Client: Which surface does my nanobody cover on this target, a DUF1330 domain-containing protein from Rhodobacterales?

Target sequence: MAVTVLALTTLHPGGDAALQTYLDVVGPLMESAGARLVSRHAVARVLAGDGPARYVSLVSYPSEAAVREVFESPAYLALSSVKAAAFSHYEVSLLDRMV

Starting nanobody: QVQLQESGGGLVMTGGSLRLSCAVSGRTRSLHTVAWFRQAPGKEREFVSGMRWSDGSSYSADSVKDRFTISRDKTKNTVYLQMNSLKPEDTAVYYCAAEYWPIDLSEISANQFQYWGQGTQVTVSS

Consultant: It covers a helical stretch, target D16 to E31, and neighboring strands around R36 to H41. Numbering is sequential along each chain, without antibody conventions. All structures and binding outcomes here are computed, and none has been measured.

Client: Binder R29, in CDR1, forms a salt bridge with target D24. Against the starting design, our baseline, is R29I predicted to be tighter or looser?

Consultant: Looser. I29 lies against target L19, Q20 and L23, but its salt bridge is gone, as is the one from binder R52 to target E31. A branched hydrophobe here may shift the wider interface.

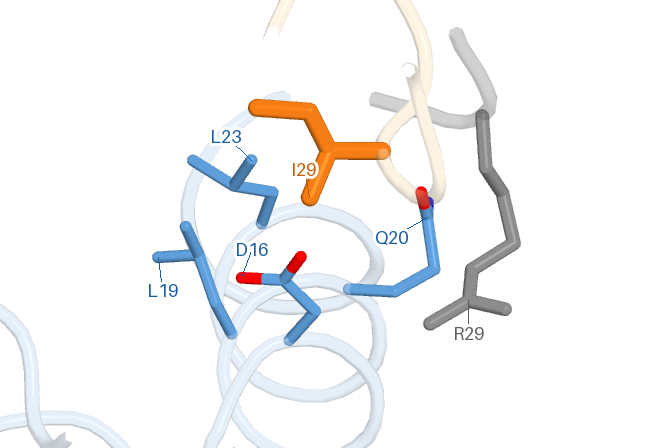
R29I near target D16, L19, Q20 and L23, with the old binder overlaid on the new pose; close-ups show the old side chain gray, the new orange and target residues blue. These views use one predicted model apiece and draw its polar contacts as dashes; the text follows the consensus of the predictions, so the two can differ.

Client: Binder Q114, in CDR3, rests against target R40 and hydrogen-bonds to it. Gain, loss or no change from Q114S?

Consultant: No predicted change. Binder E99 and W101 lose their contacts with R40, but serine keeps the hydrogen bond, which may be enough.

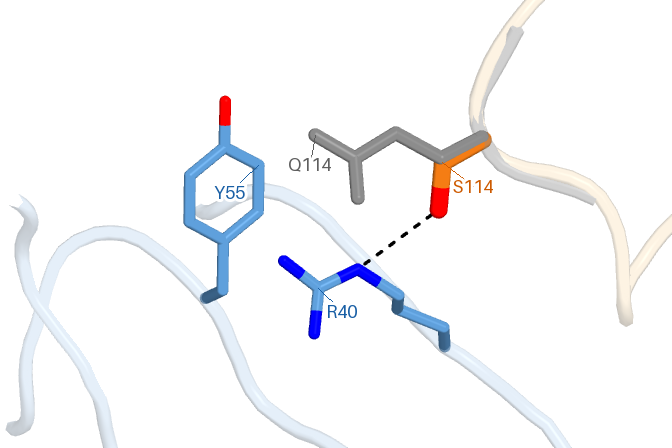
Q114S with target R40 and Y55.

Client: Binder D104, in CDR3, leans on target R36. Does D104W outperform the baseline?

Consultant: Predicted performance is on par. The nanobody adopts a different pose, with W104 against target L23, G27, P28 and E31. That helical patch may compensate for the original fit, but the baseline stays.

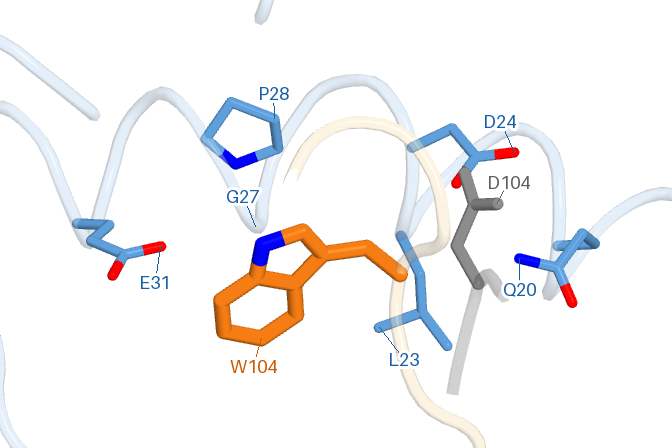
D104W near target L23, G27, P28 and E31, with the old binder overlaid on the new pose.

Client: Next door, binder I103 only grazes target R36 and L37. Is I103M tighter or looser?

Consultant: Looser, by prediction, with no reliable pose. So light a contact explains little; perhaps branched isoleucine supports the shape of CDR3 better than flexible methionine.

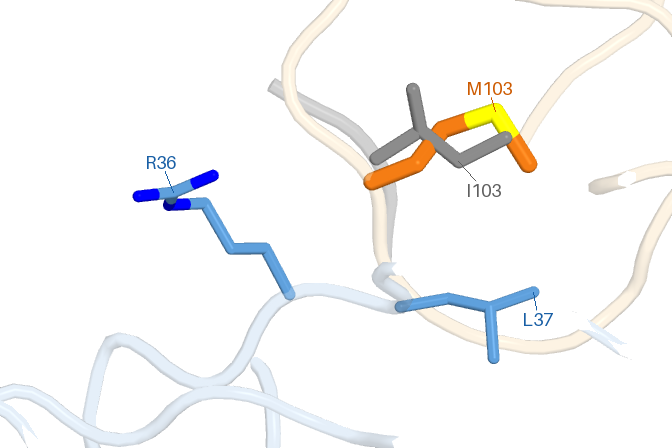
I103M with target R36 and L37.

Client: And I103E, at that same light contact: gain or loss?

Consultant: A large predicted loss, again without a trustworthy pose. Glutamate might seem a partner for target R36, but the loop probably needs a hydrophobic residue here.

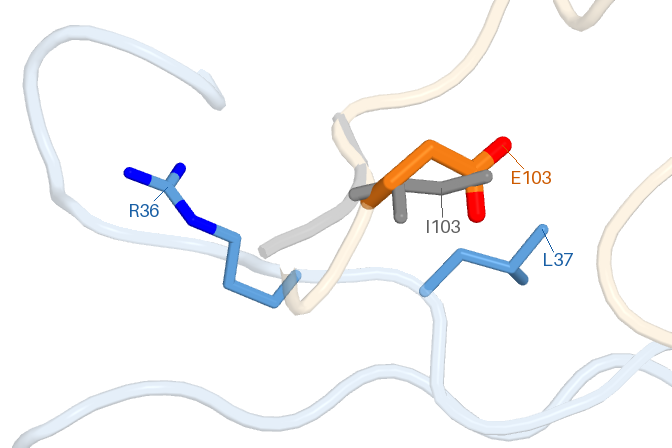
I103E beside target R36 and L37.

Client: Binder S30, in CDR1, hydrogen-bonds to target Q20 and D24 and touches L23. Does S30Y beat the baseline?

Consultant: No, it is expected to underperform badly, and its placement is uncertain. Tyrosine is probably too large to put its hydroxyl where serine does, close against the helix.

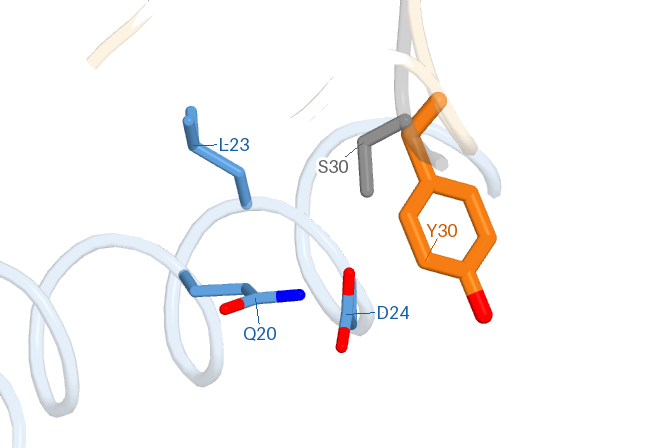
S30Y with target Q20, L23 and D24.

Client: Back to binder R29 and its salt bridge with target D24. Is R29S tighter or looser?

Consultant: Tighter in the model, so R29S becomes the baseline. S29 hardly reaches D24, binder S30 leaves target L23, and binder N111 gains contact with target S39. The salt bridge appears dispensable, and a small polar residue may let the loops settle better than arginine or isoleucine does.

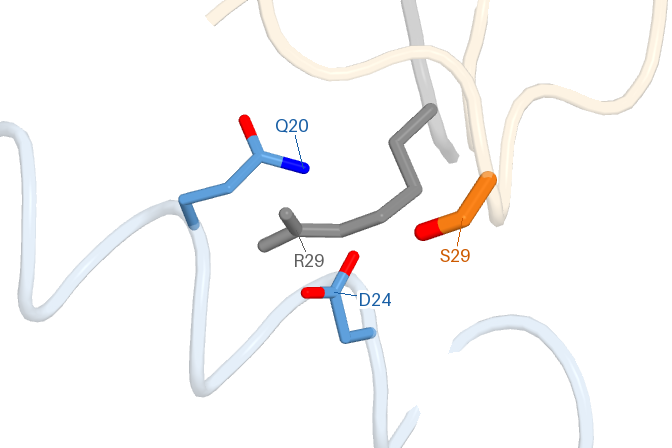
R29S with target Q20 and D24.

Client: With R29S in place, binder Q114 still touches and hydrogen-bonds to target R40. Gain or loss from Q114S now?

Consultant: No computed change, so Q114 stays. Serine again keeps the hydrogen bond, while binder E99 loses its salt bridge to R40. Side-chain length seems to matter little here.

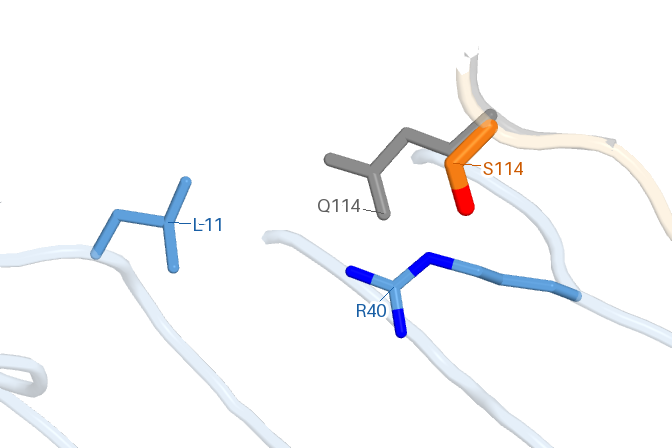
Q114S with target L11 and R40.

Client: Does Q114A, at that same contact with target R40, outperform the baseline?

Consultant: It is predicted to underperform. Alanine touches R40 but cannot hydrogen-bond through its side chain. Comparison with serine suggests that the polar group is useful in this baseline.

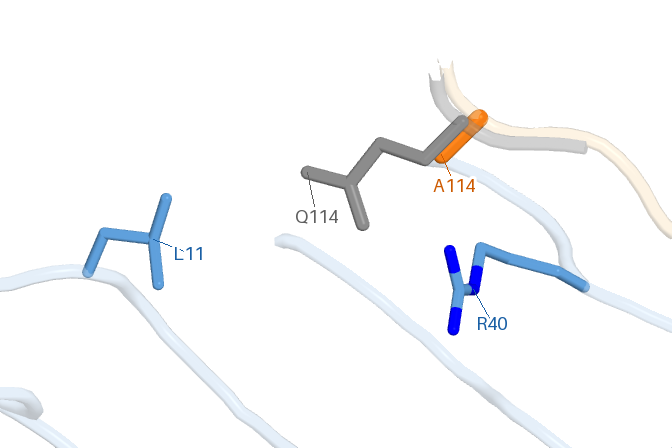
Q114A with target L11 and R40.

Client: Binder N111, in CDR3, sits against target S39 and shares a backbone hydrogen bond with R40. Is N111V tighter or looser?

Consultant: Looser, as modelled. Valine preserves both contacts, so they don't explain the drop. Asparagine's polarity or backbone preferences may suit this loop better.

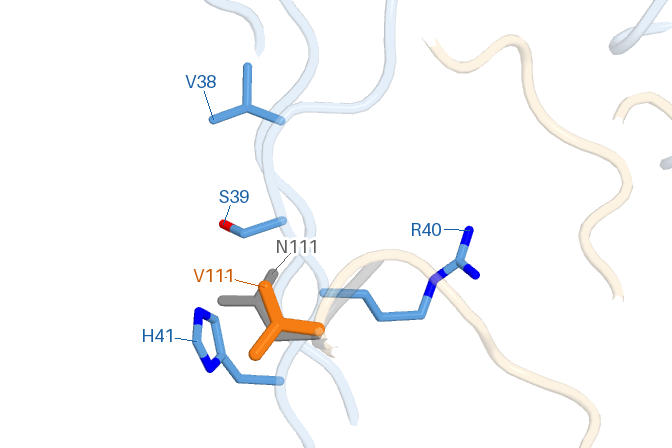
N111V with target V38, S39, R40 and H41.

Client: Gain or loss from N111Y, at the same spot by target S39 and R40?

Consultant: A large computed loss. Tyrosine only brushes those residues, and the backbone hydrogen bond disappears. The ring probably keeps the loop from approaching the strand.

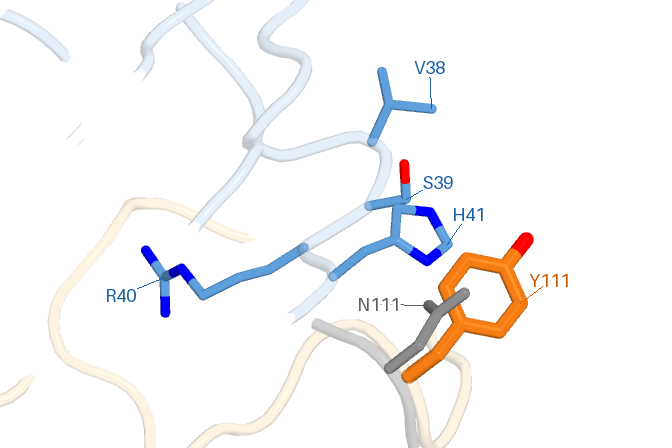
N111Y beside target V38, S39, R40 and H41.

Client: Does N111G do better than the asparagine that pairs with target R40?

Consultant: No, the prediction is far worse, with no dependable pose. Glycine can make backbone hydrogen bonds, but its flexibility may leave the loop poorly organized for pairing.

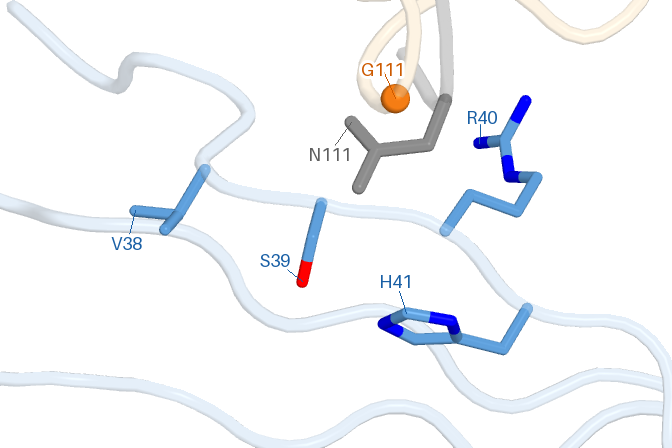
N111G near target V38, S39, R40 and H41.

Client: Binder Q112 contacts target L37 and hydrogen-bonds to its backbone. Is Q112M tighter or looser?

Consultant: Much looser, by prediction. Methionine keeps the contact but loses the hydrogen bond. The side chains are similar in size, so glutamine's amide is probably what this strand needs.

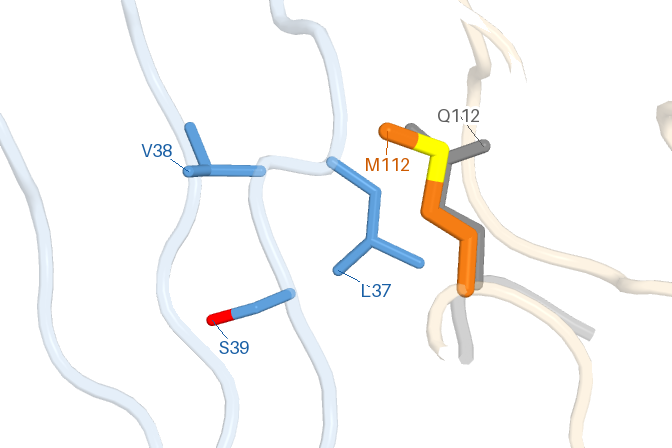
Q112M with target L37, V38 and S39.

Client: Gain or loss from N111W, where asparagine meets target S39 and the R40 backbone?

Consultant: A large expected loss, and no convincing pose emerges. As with tyrosine, bulk probably obstructs the backbone pairing.

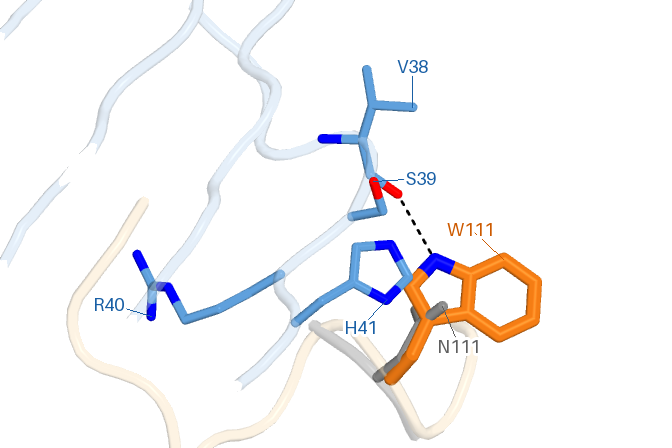
N111W alongside target V38, S39, R40 and H41.

Client: Binder Y100, in CDR3, lies against target L23. Does Y100V outperform the baseline?

Consultant: It falls far short in the prediction, and cannot be placed with confidence. Valine is hydrophobic but may be too short to cover L23 as the ring does.

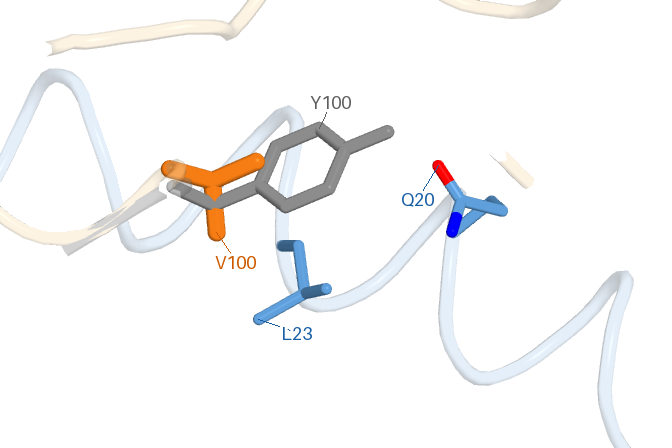
Y100V with target Q20 and L23.

Client: In this baseline, binder S30 touches and hydrogen-bonds to target D24. Is S30D tighter or looser?

Consultant: Predicted to be much looser, with the pose unresolved. Aspartate would put a negative charge beside D24 and remove a hydrogen-bond donor. Together with S30Y, this suggests a need for something small and neutral.

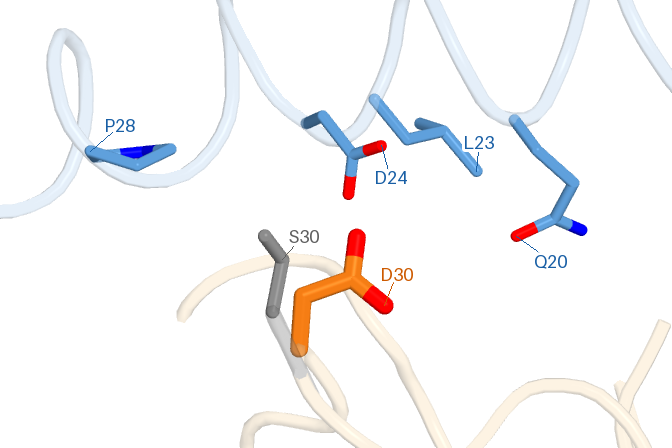
S30D with target Q20, L23, D24 and P28.

Client: Binder W101, in CDR3, contacts target M30, L37, S57 and V59. Gain or loss from W101L?

Consultant: A large predicted gain, and it joins R29S in the baseline. L101 keeps only the M30 contact, while binder Q112 adds a backbone hydrogen bond to target R40. Leucine may fit between helix and strands more easily, letting CDR3 sit better despite touching less.

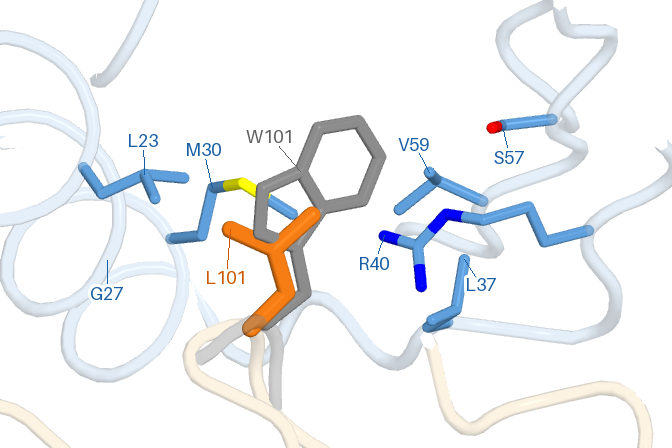
W101L with target M30, L37, S57 and V59.

Client: Binder D104 still leans on target R36. Does D104Y outperform this baseline?

Consultant: No, it is computed to be far worse, with no credible pose. Losing a negative charge near R36 may contribute. Tryptophan was tolerated, though in another pose and an earlier baseline, so the cause is uncertain.

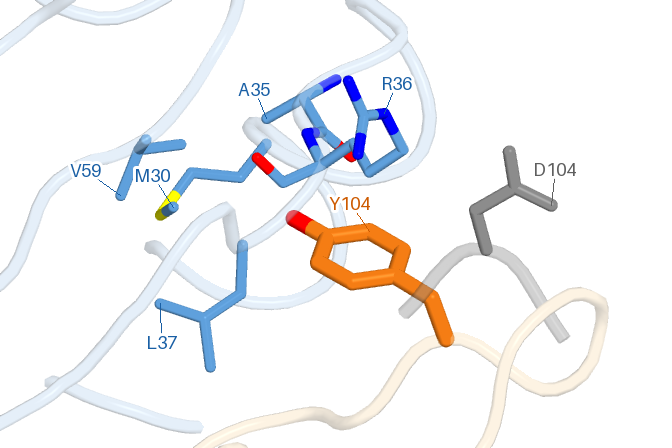
D104Y with target M30, A35, R36, L37 and V59.

Client: Which design is best overall?

Consultant: R29S+W101L. It is predicted to bind far better than the starting design, and its interface is modelled with confidence.

Final nanobody: QVQLQESGGGLVMTGGSLRLSCAVSGRTSSLHTVAWFRQAPGKEREFVSGMRWSDGSSYSADSVKDRFTISRDKTKNTVYLQMNSLKPEDTAVYYCAAEYLPIDLSEISANQFQYWGQGTQVTVSS

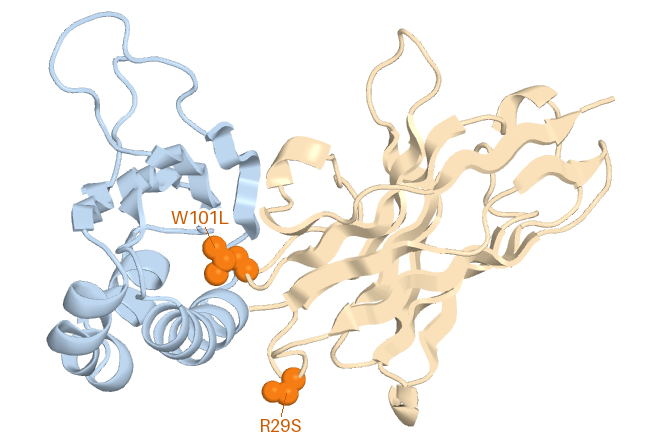
The final complex, with the target pale blue, the binder pale orange and the R29S+W101L side chains as orange spheres.

Client: So what does this target want from a binder?

Consultant: Along the helix, the predictions favor a small, neutral hydrogen-bond donor at binder 30 for target D24, with serine beside it at 29. They favor tyrosine at binder 100 against target Q20 and L23, and a medium hydrophobe, leucine, at 101 against target M30. Binder H32 and R52 supply polar partners for target E31, though neither was varied.

Along the strand, they favor backbone pairing, from binder P102 to target L37 and from binder N111 to target R40, with the amide of binder Q112 also reaching the L37 backbone. Binder I103 and D104 are best kept. Glutamine or serine suits binder 114, although in the final model Q114 touches R40 without a hydrogen bond.

The predictions disfavor rings at binder 30 and 111, acids at 30 and 103, glycine or valine at 111, and trading the amide at 112 for a hydrophobe. They favor a good fit between CDR3 and the strand over a side chain that simply touches more of the target.